A phenylalanine on a loop of the target, a RidA family protein from Parvibaculaceae, is touched by all three CDRs of the nanobody studied here. All structures and outcomes below come from computation, and no affinity has been measured.

Target: MAREKDCRHFFGDTEKAIGFSQVVKAGNVLYVSGVLAVDENLQVVGEGDMTAQVAQVYANLGRILSANGASFQDVVKETVFATDLAALAGALAPRKAAFDADGAYVPASTMVQITGLFLPGAMIEVEMIAHLEG

Starting nanobody: EVQLVESGGGLVQPGGSLRLSCTTSTSLNNFALLGWYRQAPGKQRELVASIFGQSFIVYADSMKGRFTISRDNARNTVFLEMNNLTTEDTAVYYCNAGKLTDSWTSVQYWGQGTQVTVSS

Computed backbone of the complex, before any changes:
């Protein structure tokens, strides 16, 4: 049997031509593609400032979750990719604040150091798995 | 009000070249997406080329190597250079721009279109 999945994009044709979905819903599970510290024009913000980039990524994740009928309460797993783990360790307050604002306990979490991210100046990328009620 | 105005279309012989221009009423940096679509008679509008996230360029497979998208931020202009044209490239070409709302849904803008006709 073919599995049902709902592949979601911001713009559609361009992401399909690149070869990714921003969010995939399969049953009651959301798989959220990695999110970078970008503004609404997809331009990197807070370059050189890990705390600012953490704040931006989790704000973006909150918007994506909300647009898909979820909140941080539904997030069961995250994976955090950072170019500088020492800087990340000192910059996690905005992450905690994002979960606290939704009354959510923190998810299963992996945080790893990598050599670089796709966009110049990006220092953190976060992907998430959320489980919807129902 | 965001406005996109295309120019540069016309009649060209097979094997010829054209350069399309799209001038925007605001800075190109205000868009997450800039691109070109086309619509041949009786066909649906299809992606030709796009600049995603300010600098990531994507081409539809059939256009790769023949068409080049570029931008001139100083002139608020996006270009499509089309080479080695065939009759199958005959279409109305549309400039396209997109941005995200605060809720990260998309808003897209379209130009009026410019006709490209390839015939001998």
């Amino acid at each position: 049997m073919a599995r049902e999945k709902d592949c979601r994009h911001f713009f559609g044709d361009t992401e399909k031509a690149i070869g990714f979905s921003q969010v995939v819903k399969a049953g009651n599970v959301l798989y959220v593609s990695g999110v970078l510290a970008v503004d609404e024009n997809l331009q990197v913000v807070g370059e050189g400032d890990m705390t600012a980039q953490v704040a931006q990524v989790y704000a973006n994740l909150g918007r994506i979750l909300s647009a898909n009928g979820a909140s941080f309460q539904d997030v069961v797993k995250e994976t955090v990719f950072a170019t500088d783990l020492a800087a990340l360790a000192g910059a996690l307050a905005p992450r905690k604040a994002a979960f606290d604002a939704d009354g959510a306990y923190v998810p299963a979490s992996t945080m790893v150091q990598i050599t670089g991210l796709f966009l110049p100046g990006a220092m953190i990328e976060v992907e998430m798995i959320a489980h919807l009620e129902g | 009000e965001v406005q996109l105005v295309e120019s540069g279309g016309g009649l060209v012989q097979p094997g010829g070249s054209l350069r399309l221009s799209c001038t925007t009423s605001t800075s190109l940096n205000n868009f997450a997406l800039l691109g070109w679509y086309r619509q041949a008679p009786g066909k649906q509008r299809e992606l030709v080329a796009s600049i995603f996230g300010q600098s990531f360029i994507v081409y539809a497979d059939s256009m790769k190597g023949r068409f080049t998208i570029s931008r001139d931020n100083a002139r608020n202009t996006v270009f499509l250079e089309m080479n080695n044209l065939t009759t199958e490239d005959t279409a109305v070409y549309y400039c396209n721009a997109g941005k995200l709302t605060d809720s990260w849904t998309s808003v897209q803008y379209w130009g009026q279109g410019t006709q490209v006709t390839v015939s001998s």

Residues are numbered sequentially along each chain, without an antibody scheme. That phenylalanine is the target's Phe11, and the site also takes in a helix bearing Asp13, Thr14 and Ile18 and a loop bearing Glu40, Asn41 and Leu42. Each round is compared with the working design, the best so far.

The first round tries F52M/Q54N in CDR2. The binder's Phe52 lies against the target's Phe11, Thr14, Glu15, Ile18, Phe20 and Leu42, while Gln54 touches Gln43 and hydrogen-bonds to the Asn41 backbone. Once the pair is introduced, the predicted interaction persists essentially unaltered. Methionine gives up Phe11 and Phe20 but may fill enough of the hydrophobic patch, and asparagine keeps only Gln43. Neither is kept.

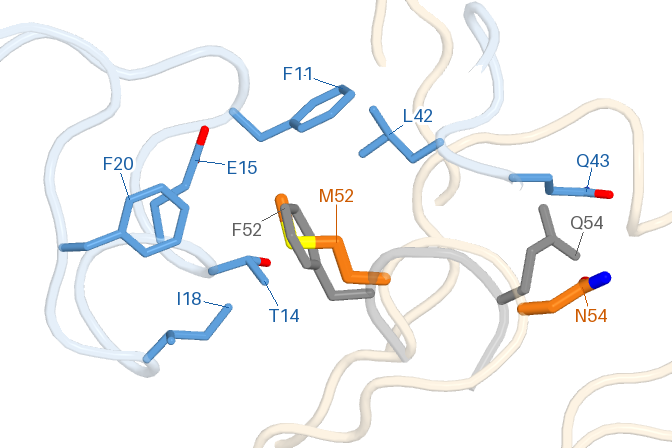
F52M/Q54N near the target's Phe11, Ile18, Leu42 and Gln43, with old side chains gray, new ones orange and target residues blue. Throughout, dashed lines are the polar contacts of just the one model drawn; the text goes by what most predictions agree on, which may be fewer bonds.

N30H changes a CDR1 asparagine that only grazes the target's Asn41. There is reason to expect that it makes binding neither stronger nor weaker. Histidine is just as peripheral, and Asn30 stays.

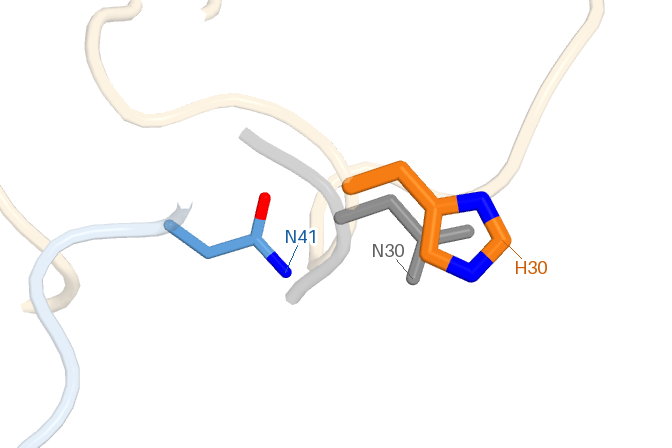
N30H beside the target's Asn41.

G53A adds a methyl group to a CDR2 glycine that hardly reaches the target's Leu42. Upon this substitution, the complex is predicted to form more readily. Alanine rests against Leu42 and Leu119, probably filling a small hydrophobic gap. Elsewhere, the binder's Phe52 loses Glu15 and its Asp102 nears the like-charged Glu40. G53A joins the working design.

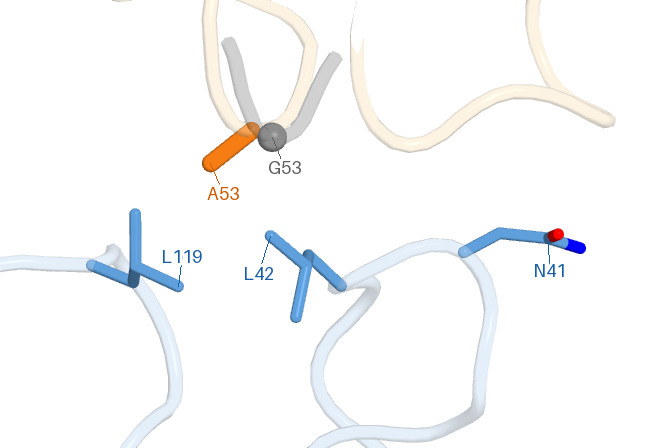
G53A with the target's Asn41, Leu42 and Leu119.

In A32P/Q108V, the CDR1 alanine contacts the target's Phe11, Asn41 and Leu42, and the CDR3 glutamine touches Phe11 and hydrogen-bonds to its backbone. Once both are introduced, the modelled interaction weakens. Proline keeps alanine's neighbours, valine scarcely reaches Phe11, and the backbone hydrogen bond from the binder's Leu100 to Glu40 disappears. Either substitution could be responsible, and both are dropped.

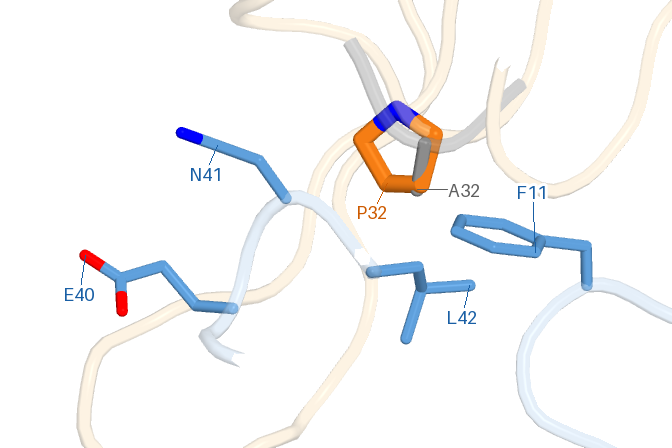
A32P with the target's Phe11, Glu40, Asn41 and Leu42.

S106A removes a CDR3 hydroxyl; this serine hydrogen-bonds to the target's Phe10 backbone and touches Phe11. Binding is expected to be about as strong as before. Alanine retains only the Phe11 contact, suggesting that the hydrogen bond adds little. Ser106 stays.

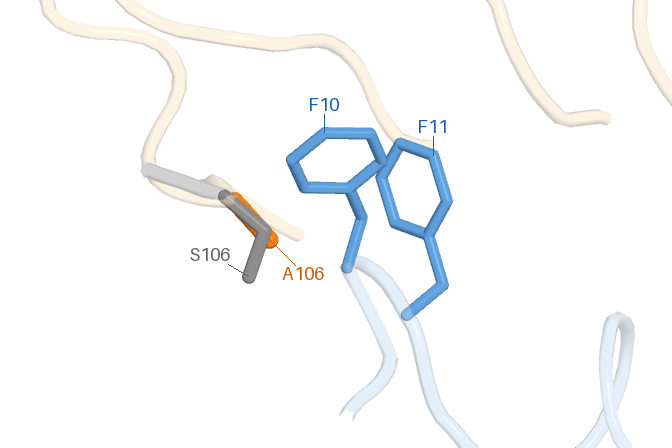
S106A beside the target's Phe10 and Phe11.

L100G strips the side chain from a CDR3 leucine that nestles against the target's Phe10, Phe11 and Glu40 and pairs backbone to backbone with Glu40. Upon this change, the complex is predicted to form less readily. Glycine keeps that pairing and adds a hydrogen bond to Asn41, but leaves both aromatic rings, and the binder's Leu33 and Leu47 lose Thr14 and Asp13, respectively. Backbone bonds apparently cannot replace the leucine's fit, so Leu100 remains.

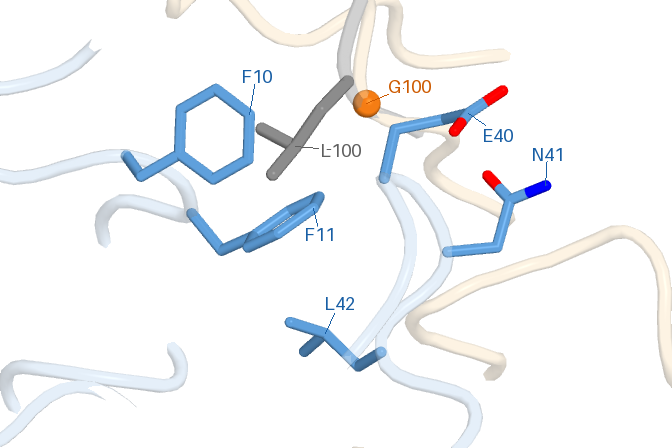
L100G with the target's Phe10, Phe11, Glu40 and Asn41.

W104G removes a CDR3 tryptophan that contacts the target's Phe10, Val38, Asn60, Arg63 and Ile64. Once it is introduced, the computed interaction strengthens. Glycine merely brushes Phe10, Arg63 and Ala67, while the binder's Ser106 now lies against Phe10, and its Asp102 loses both a hydrogen bond to Arg63 and its closeness to Glu40. The loop may settle better without the bulky ring, with less charge repulsion. W104G is carried forward.

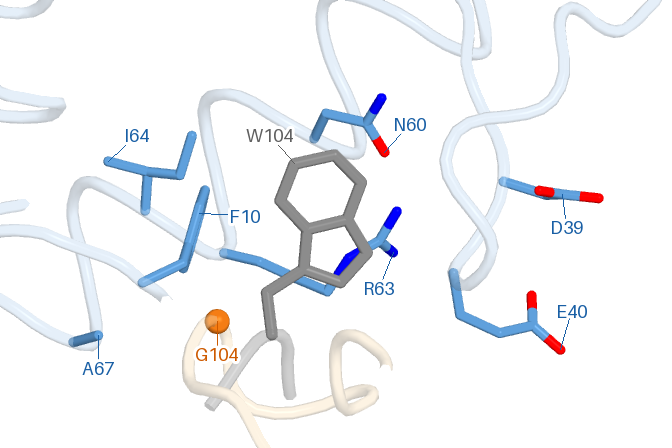
W104G with the target's Phe10, Asn60, Arg63, Ile64 and Ala67.

N29T alters a CDR1 residue whose backbone, in the working design, hydrogen-bonds to the target's Gln43. There is reason to expect little change in binding. Threonine makes the same bond, which presumably needs no particular side chain. Asn29 is retained.

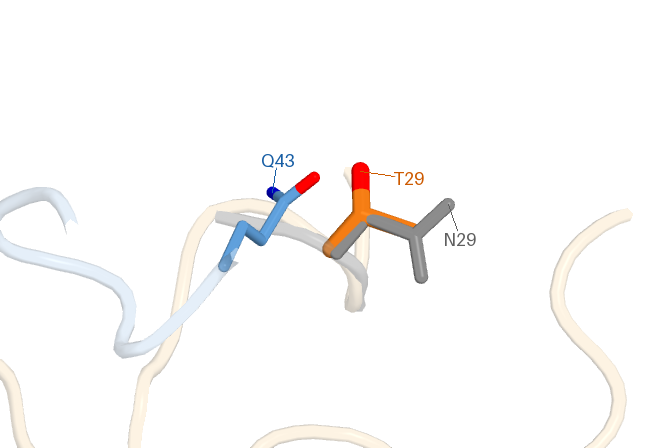
N29T beside the target's Gln43.

F56L replaces a CDR2 ring that leans on the target's Ile18 and Phe118. Upon F56L, the complex is predicted to form about as readily. Leucine reaches both partners, so an aliphatic group seems sufficient. The working design is unchanged.

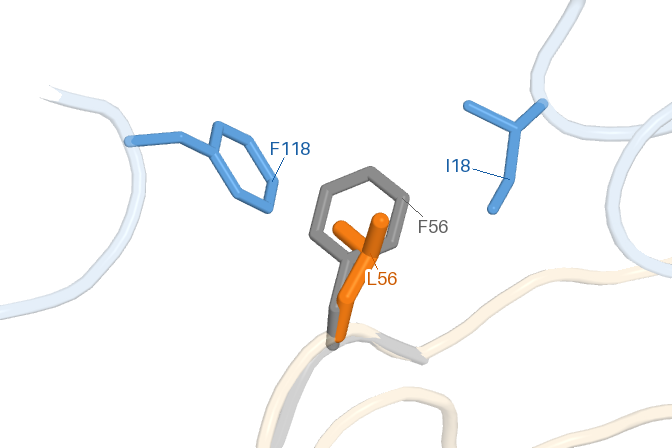
F56L with the target's Ile18 and Phe118.

L33Y exchanges a CDR1 leucine lodged against the target's Phe11 and Thr14. Once tyrosine is introduced, the predicted interaction weakens sharply. It touches only Phe11, and the binder also loses Ser50's packing with Thr14, Ser106's packing with Phe10 and Gln108's hydrogen bond to Phe11. The ring probably fits poorly here and displaces its neighbours. Leu33 stays.

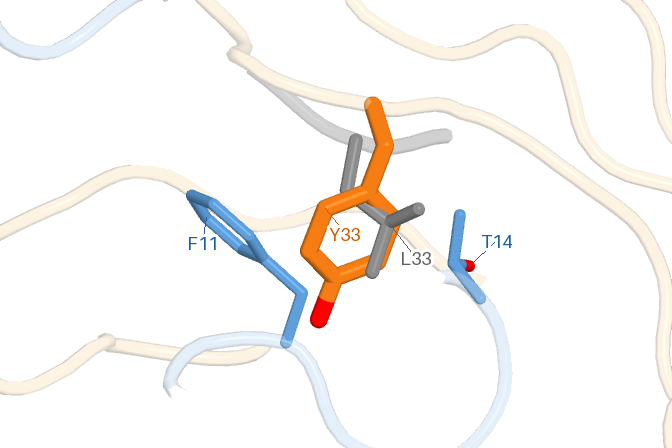
L33Y with the target's Phe11 and Thr14.

F56L/Q108E revisits the ring against the target's Ile18 and Phe118, together with the glutamine that touches Phe11 and bonds to its backbone. There is reason to expect that the pair makes binding stronger. Leu56 keeps both partners, and Glu108 stays against Phe11 without the hydrogen bond. Since F56L alone makes little difference on the same background, Q108E probably supplies the gain, although the contacts do not explain it. Both enter the working design.

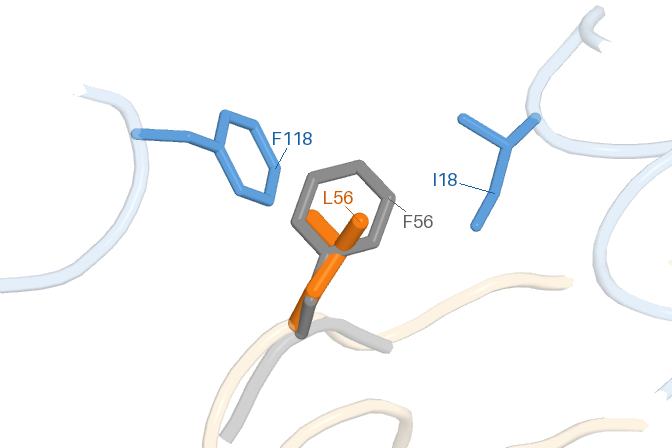
F56L, one substitution of the pair, with the target's Ile18 and Phe118.

N30L/A32L puts leucines in place of the asparagine at the fringe of the target's Asn41 and the alanine against Phe11, Asn41 and Leu42. Upon this change, the complex is predicted to form far less readily. The binder can no longer be placed reliably, so the new contacts are unknown. Crowding at position 32 is plausible, but neither substitution is tested alone. Both are discarded.

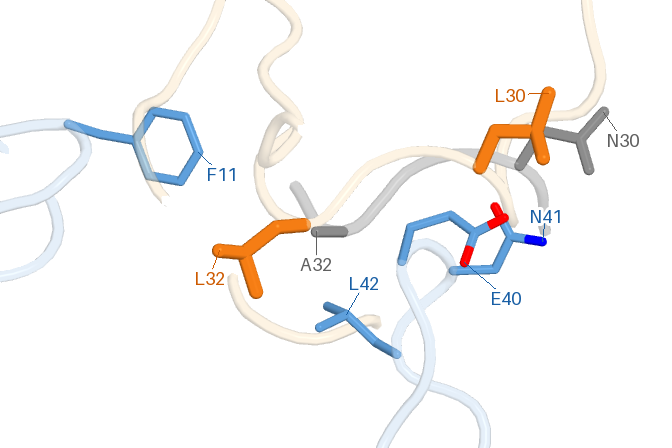
N30L/A32L with the target's Phe11, Glu40, Asn41 and Leu42.

T105A/S106D changes a CDR3 threonine that skims the target's Phe10 and the serine that contacts Phe10 and Phe11 and bonds to the Phe10 backbone. Once they are introduced, the modelled interaction weakens greatly. Ala105 makes no stable contact, Asp106 touches both rings without the hydrogen bond, and the binder's Leu100 and Glu108 lose Leu42 and Phe11, respectively. Since S106A loses that bond harmlessly, a charge against the rings is a likelier cause, though T105A may contribute. Neither is kept.

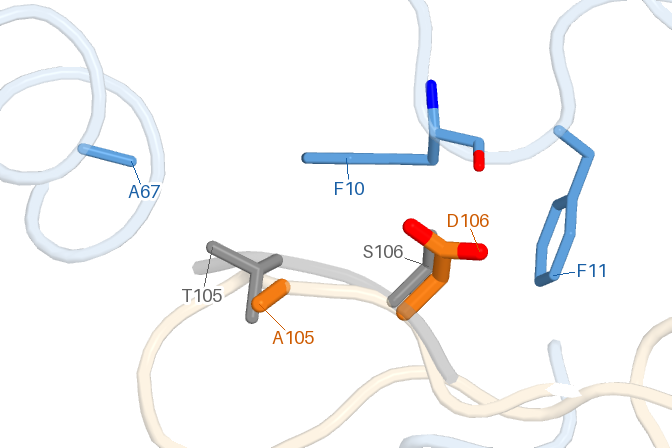
T105A/S106D with the target's Phe10, Phe11 and Ala67.

L100I moves the branch point of the leucine, which now contacts the target's Leu42 as well as Phe10, Phe11 and Glu40. Binding is expected to be weaker. Isoleucine keeps all these partners and the backbone bond to Glu40, so the contacts offer no explanation; branching next to the backbone may fit less well. Leu100 remains.

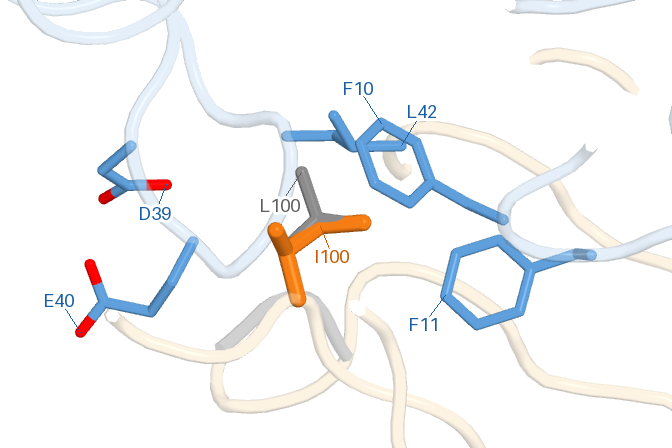
L100I with the target's Phe10, Phe11, Glu40 and Leu42.

L33M/L100V changes that same leucine along with the one against the target's Phe11 and Thr14. Upon this double substitution, the complex is predicted to form much less readily. Both new residues keep their partners, which leaves the loss unexplained and its source uncertain. Valine does share isoleucine's early branch, and shape may matter at both positions. The pair is dropped.

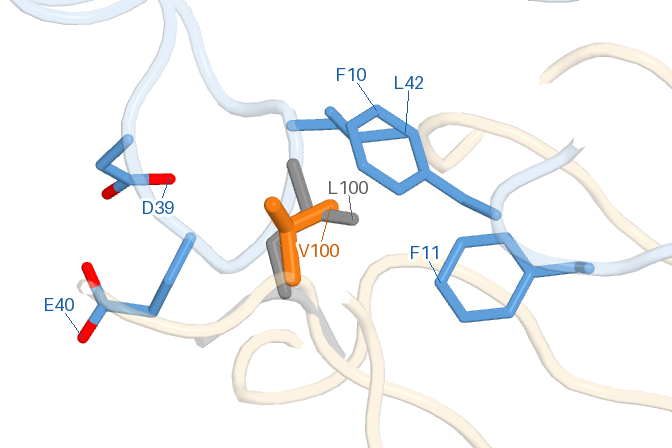
L100V, one substitution of the pair, with the target's Phe10, Phe11, Glu40 and Leu42.

S103H alters a CDR3 serine in only marginal contact with the target's Arg63 and Ala67. Once it is introduced, the predicted interaction persists much as before. Histidine is equally marginal, probably because this position lies at the rim. Ser103 stays.

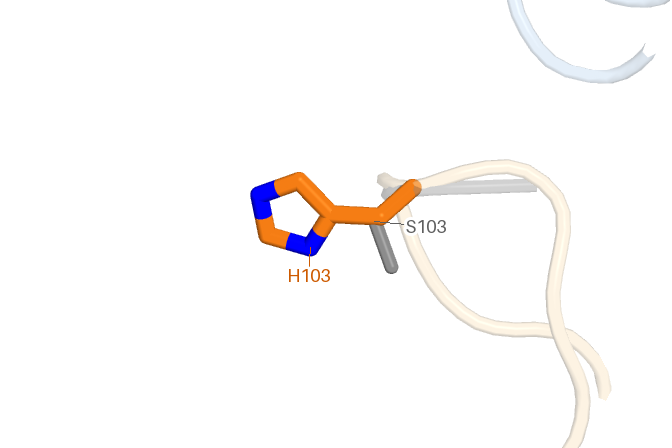
S103H, with no target residue close enough to be drawn.

The best design overall carries G53A/F56L/W104G/Q108E. It is predicted to bind far better than the starting nanobody, with a confidently modelled interface.

Final nanobody: EVQLVESGGGLVQPGGSLRLSCTTSTSLNNFALLGWYRQAPGKQRELVASIFAQSLIVYADSMKGRFTISRDNARNTVFLEMNNLTTEDTAVYYCNAGKLTDSGTSVEYWGQGTQVTVSS

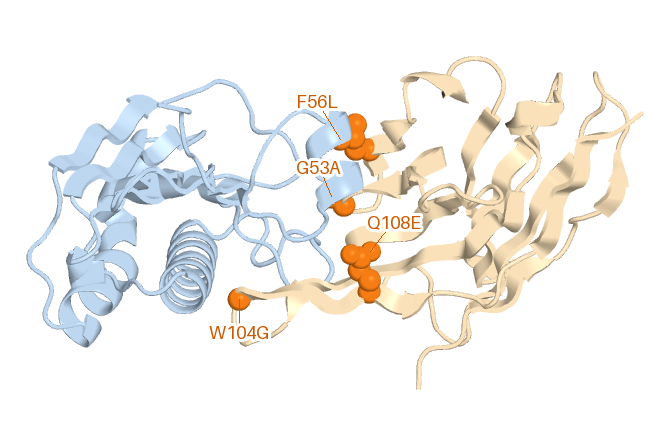
The final complex, with the target pale blue, the binder pale orange and side chains that differ from the start as orange spheres.

For this target, the predictions favor closely fitted hydrophobic side chains around Phe10, Phe11, Thr14 and Leu42. On the binder, that means leucine at 33 and 100, with the backbone of 100 bonded to the target's Glu40, and alanine at 53 and probably 32. Position 52 accepts phenylalanine or, apparently, methionine, and 56 takes phenylalanine or leucine. Glycine is preferred to tryptophan at 104, glutamate appears to suit 108, and serine or alanine serves at 106. Positions 29, 30 and 103 tolerate the polar replacements tried. The binder's Tyr37 and Ser50 hydrogen-bond to the target's Asp13 and Thr14 in both the starting and final models, but are untested.

The predictions disfavor tyrosine at 33 and glycine or isoleucine at 100. Proline or leucine at 32, methionine at 33, valine at 100 or 108, and aspartate at 106 are also suspect, though each appears only alongside another substitution.